The target was an SMI1/KNR4 family protein from Gammaproteobacteria. Its site spanned a helical stretch bearing Asp145, Glu148, Leu149 and Arg150, and neighbouring strands bearing Lys100, Glu103, Trp106 and Ile135. All structures and outcomes here came from computation, and none was measured.

Target sequence: MKYITDLIEKIEGKGHELFWYGSASSDEILELEKLVGVNLSTSFKSFLSQFGGGGVVESEISGIEENTASSDNGRSVYGDTLTCREDYSLPKYLVVIFFKDDEICWCLDSTDVNSEGEYAVVSYSLFERRIDNRIATSFSQFFMDYLELRAA

Starting 87-residue minibinder, the first template: MREVRRQVYEFIRRRAEEFFRERGARLALVSVRVYDEDGEELFDEDDDYKFKAVDGGSVVIELSPADIDDVEEFDPSLFELEFTPVR

Co-folded model of the target and the binder:
Amino acid sequence: MKYITDLIEKIEGKGHELFWYGSASSDEILELEKLVGVNLSTSFKSFLSQFGGGGVVESEISGIEENTASSDNGRSVYGDTLTCREDYSLPKYLVVIFFKDDEICWCLDSTDVNSEGEYAVVSYSLFERRIDNRIATSFSQFFMDYLELRAA
Amino acid sequence: MREVRRQVYEFIRRRAEEFFRERGARLALVSVRVYDEDGEELFDEDDDYKFKAVDGGSVVIELSPADIDDVEEFDPSLFELEFTPVR
């Protein structure tokens, strides 16, 4: 936690604008799992519990808005996942955690589990309608990379 | 517009794969500068306009939308890339 806090301070020190959605309750995290039909990995649930979603403005990680799992006003996991399932044939085992410009779609892959039981983060090609790359072996690795890139 | 962005993404990805292969880095920033045919920079000033993390099969790209929509065709000679390893 100290290292994540240090990275966030560095990002703010560079003048980047940050916006966090605010802590999501365990009840709403459970509701999100029901809505998307996939159990979420421990590291992503910790992120939702601590931050709710968000990050650097214009590059927000999808989350739970206003502690309401079904809210779909901004970058929400529910809204982004539902949109990609409906419009881009997203498989039901993928859960969207980053969706930008109708071009970038990064997902937790519940079928690609590492030795610690964490889901890989993958990129899904909206054009080709298939997974194209593995970005990280867990959400915690993804989140660390996300922060380090913006702090550097 | 999306096709130009895709072409820029593929260009950066290929250069990043080469950079990672040569240096052994696993995560890097990319600074992207784009020029018009007169040699003037399309994005202004001192700040990098593009932000990309690259790992051997994983690519994170964030493009500033400013002025990229003004580019009718992708011309790699008008793009200048600079990679800075992070990890």

Every substitution was in the binder, and each mutant was compared with the template, the best design up to that point.

## Mutant 1

The binder with p.Arg2Val + p.Leu27Trp was predicted to underperform the template by far. Arg2 had formed a salt bridge with target Asp102, and Leu27 had rested against target Asp145 and Leu149. No reliable pose emerged, so either lost charge or added bulk could have been responsible.

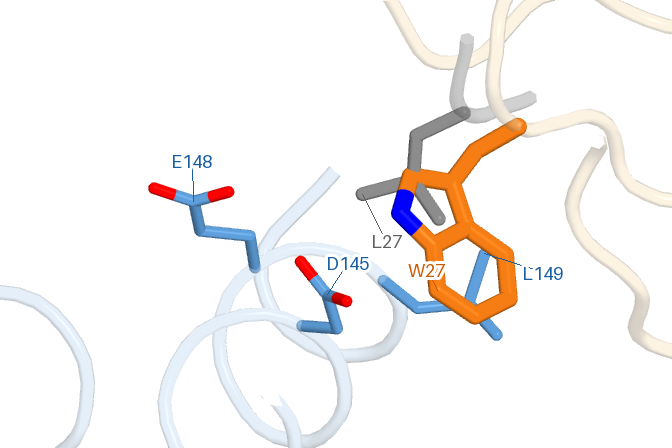
Binder p.Leu27Trp beside target Asp145, Glu148 and Leu149, with the old side chain gray, the new one orange and target residues blue. Dashes in these pictures mark polar contacts in a single prediction; the description keeps to bonds found in a majority of the models.

## Mutant 2

In the model, p.Arg2Gln + p.Leu29Ala came out far behind the template. Glutamine could not keep the charge pairing with target Asp102, and alanine shortened a side chain that had covered target Leu149 and Ala152. The resulting pose was uncertain.

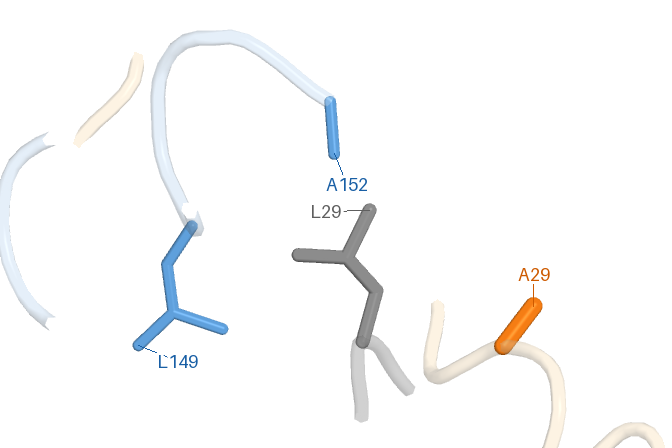
p.Leu29Ala, overlaid on the earlier pose, near target Leu149 and Ala152.

## Mutant 3

The interaction made by p.Phe51Leu + p.Glu62Asp was predicted to gain greatly in strength. In its loop, Asp62 kept the salt bridge to target Arg150 and lay against Trp106, giving up links to Ser59 and Lys100. Strand position 51 only grazed target Leu149 with either side chain. The contacts did not readily explain so large a gain. Both substitutions entered the template.

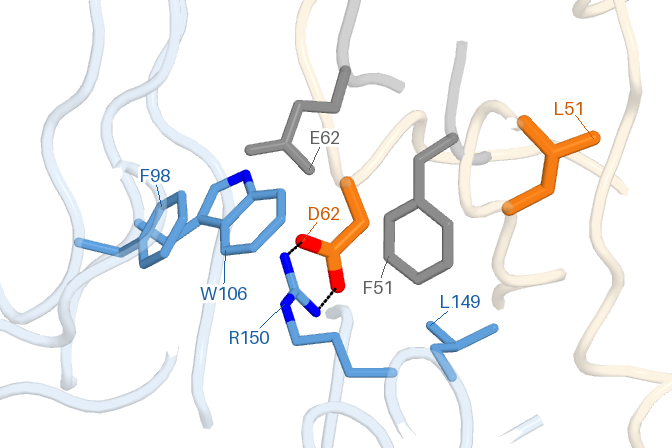
p.Glu62Asp and p.Phe51Leu near target Phe98, Trp106, Leu149 and Arg150, with the old binder overlaid on the new pose.

## Mutant 4

With p.Arg5Leu + p.Leu29Ala + p.Lys50His, the binder was expected to bind much worse. Helix position 5 lost its salt bridge to target Glu103, and Ala29 no longer reached target Ala152. His50 still lay against target Leu149 and Arg150, but binder Arg26 lost its bridge to Asp145. These losses probably added up.

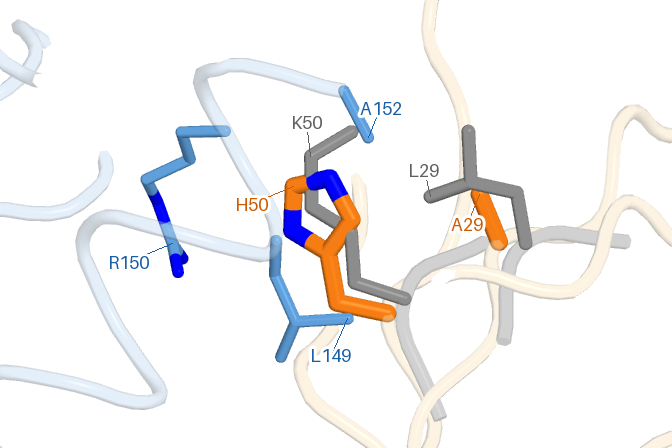
p.Lys50His and p.Leu29Ala near target Leu149, Arg150 and Ala152.

## Mutant 5

Computed binding strength for p.Leu27Phe + p.Val54Ser + p.Val60Ala was far lower than for the template, with no dependable pose. The strand residues Val54 and Val60 had together covered target Trp106, Asn133 and Ile135. Shrinking both plausibly weakened this largely nonpolar patch, although the larger ring at 27 may also have fitted poorly.

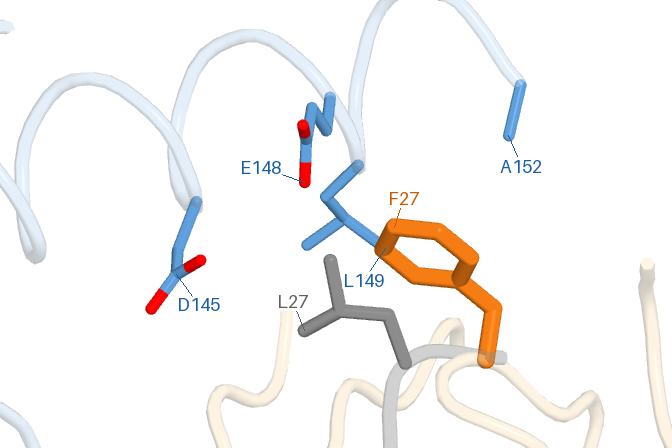
p.Leu27Phe near target Asp145, Glu148, Leu149 and Ala152.

## Mutant 6

For p.Arg26Trp + p.Arg87Met, the predicted effect on binding was strongly unfavorable. The two arginines had paired with Asp145 and Glu148, respectively, on the target's helix. Neither replacement could complement those acids, which may explain why the model could not place the binder with confidence.

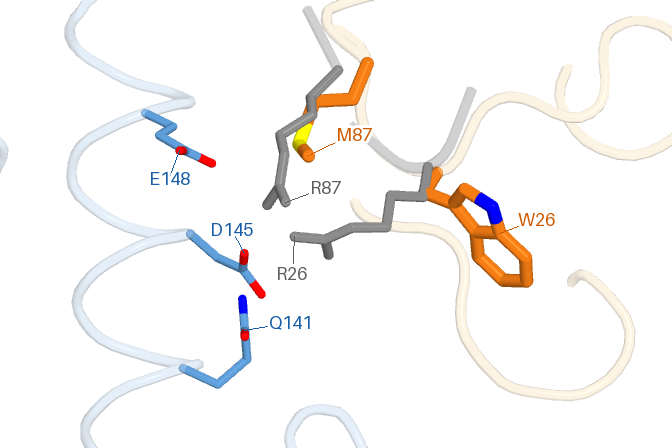
p.Arg87Met and p.Arg26Trp near target Gln141, Asp145 and Glu148.

## Mutant 7

The binder with p.Arg26His + p.Asp62His was predicted to fall far short of the template. Histidine, mostly neutral, replaced both the positive partner of target Asp145 and the negative partner of target Arg150. The pose was again doubtful.

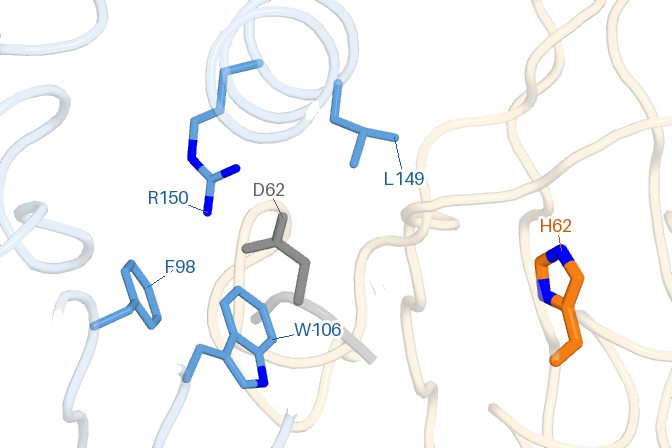
p.Asp62His, overlaid on the earlier pose, near target Phe98, Trp106, Leu149 and Arg150.

## Mutant 8

The model put p.Arg5Asn + p.Asp62Glu ahead of the template. Asn5 gave up the bridge to target Glu103, while the longer Glu62 kept target Arg150 and Trp106 and also reached Phe98. The bridge from position 5 was evidently dispensable here. The return to glutamate also hinted that Leu51 had contributed to the gain in mutant 3. Both substitutions were carried forward.

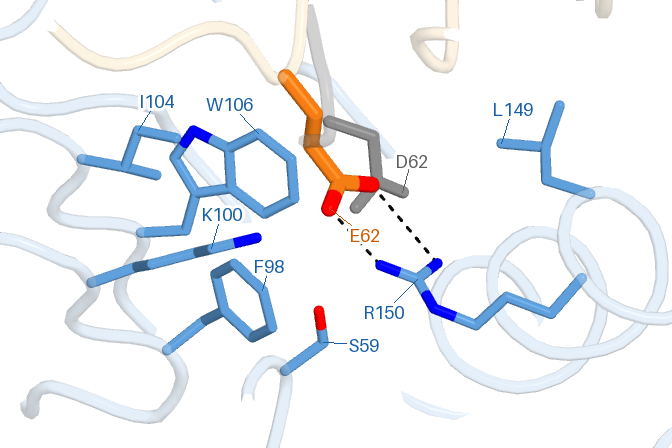
p.Asp62Glu near target Phe98, Lys100, Trp106 and Arg150.

## Mutant 9

The modelled interaction of p.Met1Val + p.Arg26Tyr + p.Arg87His lost much of the template's strength and had no trustworthy pose. Met1 had only brushed target Glu103, so the likelier cause was removing the arginines that paired with target Asp145 and Glu148, as in mutant 6.

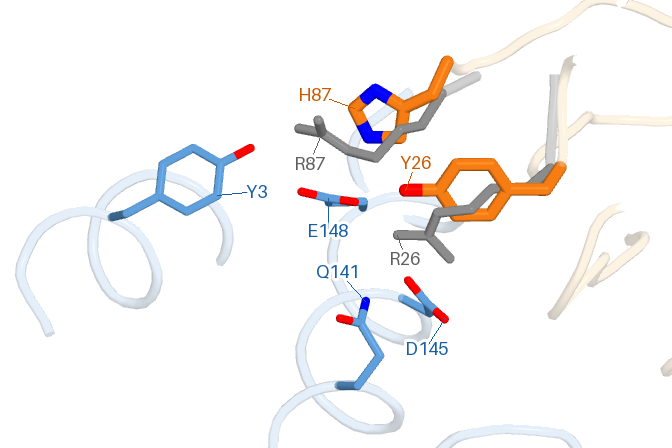
p.Arg87His and p.Arg26Tyr near target Gln141, Asp145 and Glu148.

## Mutant 10

With p.Tyr9Arg + p.Val60Gly, the binder was expected to bind worse. Helix position 9, previously without a stable contact, gained a salt bridge to target Glu103. Gly60 lost all of valine's packing against target Trp106, Asn133 and Ile135, and glycine also tends to destabilize strands. The new bridge apparently did not compensate.

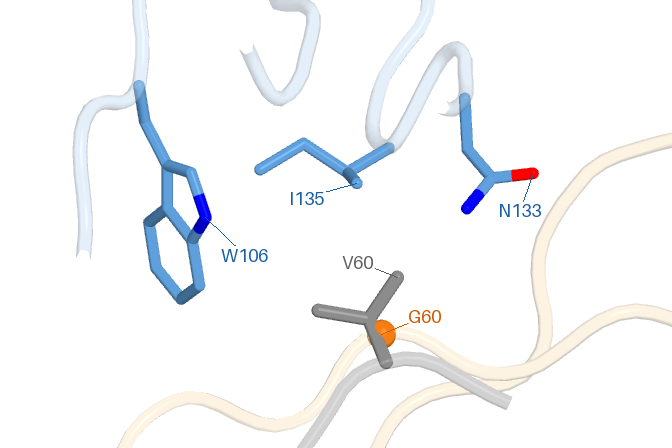
p.Val60Gly near target Trp106, Asn133 and Ile135.

## Mutant 11

Predicted binding strength for p.Leu27Met + p.Asp55Glu + p.Arg87Gln was lower than for the template. Met27 kept leucine's contacts and added target Glu148, Glu55 formed a bridge to target Arg134, and binder Leu29 and Glu62 gained contacts. Gln87, however, lost its hold on target Glu148, the most visible candidate for the decline.

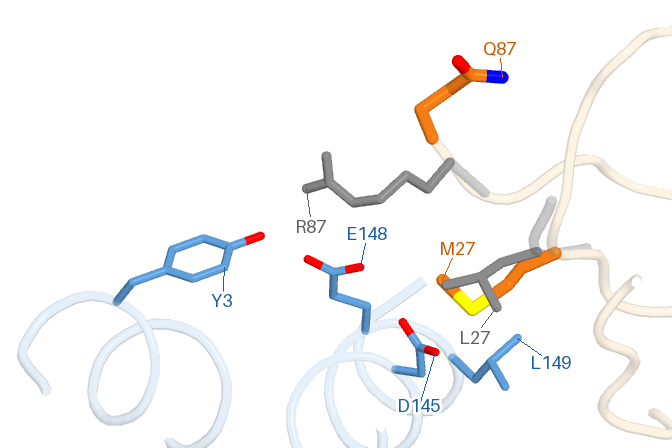
p.Leu27Met and p.Arg87Gln near target Asp145, Glu148 and Leu149.

## Mutant 12

The computed verdict on p.Arg6His + p.Leu51Tyr was strongly unfavorable. His6 made new contacts with target Phe127 and Glu128, while Tyr51, like leucine, hardly met target Leu149. Elsewhere, the binder's Lys52 lost its bridge to Asp145, Val54 its packing on Asn133, and Arg87 its packing on Glu148. The binder may have shifted toward its helix at the expense of its strand contacts.

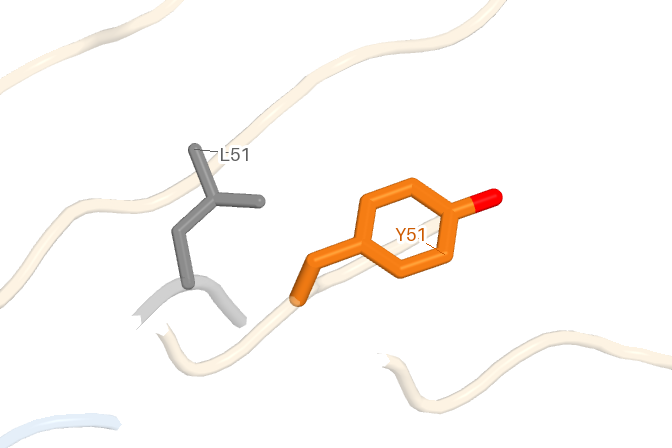
p.Leu51Tyr, with no target residue close enough to be drawn.

## Mutant 13

The binder with p.Lys50Arg + p.Glu62Ala was predicted to underperform the template by a wide margin. Arg50 added a hydrogen bond to the backbone of target Leu149 but stopped packing against Arg150. Ala62 lost the bridge to target Arg150 and most contact with Phe98 and Trp106. Releasing Arg150 from both positions probably outweighed small gains elsewhere.

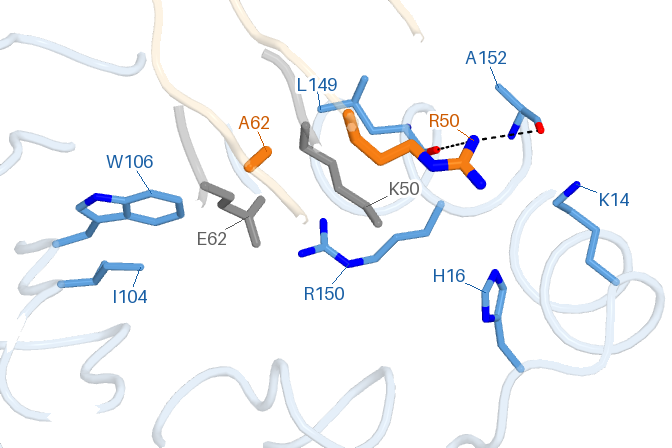
p.Glu62Ala and p.Lys50Arg near target Trp106, Leu149 and Arg150.

## Mutant 14

In the prediction, p.Arg26Gln + p.Pro65Leu came out about level with the template and was not kept. Gln26 lost the bridge to target Asp145, but binder Arg87 picked that acid up. Loop residue Leu65 packed against target Glu103 and made a backbone hydrogen bond to it, where proline had scarcely made contact. Gains and losses may have cancelled.

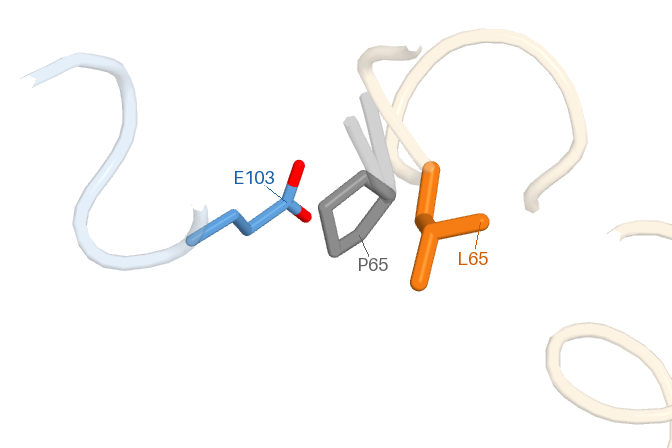
p.Pro65Leu beside target Glu103.

## Mutant 15

The interaction made by p.Arg6His + p.Ile61Val + p.Pro65Ser was predicted to gain strength over the template. Positions 6 and 61 had no lasting target contact before or after. Ser65 hydrogen-bonded to target Glu103 through both backbone and side chain, which proline could not do, making it the likeliest contributor. Binder Leu29 also gained target Leu149, and Glu62 bridged to Lys100. All three substitutions joined the template.

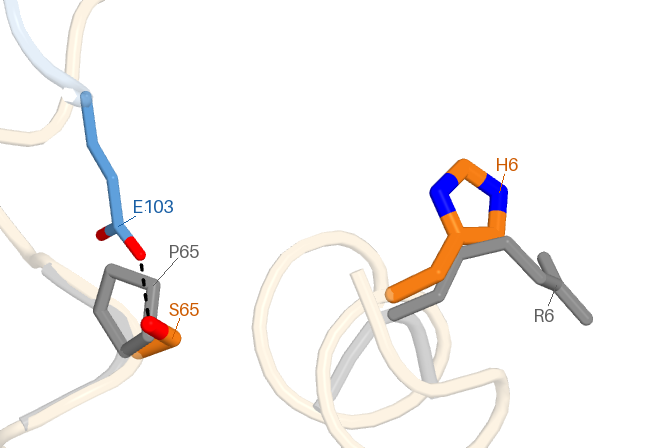
p.Pro65Ser and p.Arg6His, with target Glu103.

## Mutant 16

With p.Leu29Lys + p.Val60Lys + p.Val86Tyr, the binder was expected to bind far worse, and no convincing pose was found. The lysines put charge where nonpolar side chains had met target Leu149, Trp106 and Ile135. Tyrosine added bulk where Val86 had fitted against target Glu148 and Ala152. Any of these could have disrupted packing.

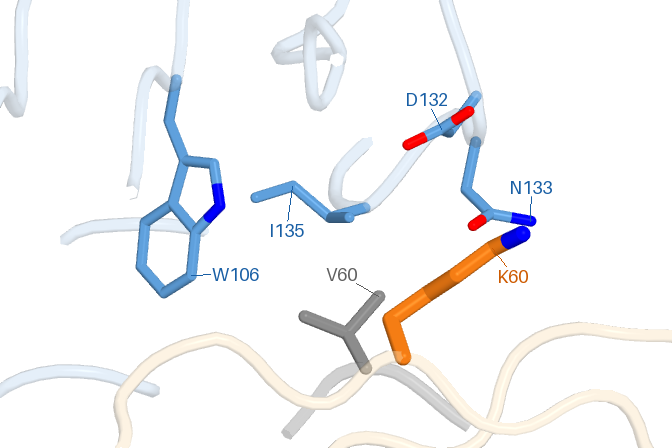
p.Val60Lys, overlaid on the earlier pose, near target Trp106, Asn133 and Ile135.

## Final design

Mutant 15 was the best overall, predicted to bind far better than the start and with a confidently modelled interface. Its net changes were p.Arg5Asn + p.Arg6His + p.Phe51Leu + p.Ile61Val + p.Pro65Ser.

Final sequence: MREVNHQVYEFIRRRAEEFFRERGARLALVSVRVYDEDGEELFDEDDDYKLKAVDGGSVVVELSSADIDDVEEFDPSLFELEFTPVR

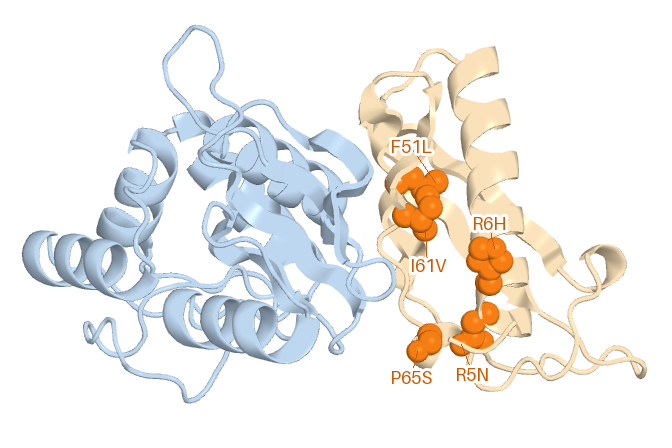
The final complex, with the target pale blue, the binder pale orange and side chains that differ from the start as orange spheres.

## What the predictions favored

Because substitutions always came in groups, the preferences at single positions were inferences. The predictions favored aliphatic side chains on the binder's strands: Leu27 and Leu29 over target Leu149, Val54 and Val60 over the Ile135 and Trp106 patch, and Val86 by Ala152. Binder Lys50 added packing against target Leu149 and Arg150.

Around these, the favored designs matched the target's charges. Binder Arg26 and Lys52 faced Asp145, Arg87 faced Glu148, and an acid at 62 faced Arg150, with the final glutamate also reaching Lys100. The binder's loop offered hydrogen bonds from Ser64 to target Asp101 and from Ser65 to Glu103.

The predictions argued against shrinking or charging the nonpolar contacts, placing aromatic rings at 26, 27 or 51, and removing the charge at 62 or 87. Losing Arg26 was tolerated only when Arg87 took over target Asp145 and position 65 gained contacts. New peripheral salt bridges did not rescue mutants that gave up these central interactions.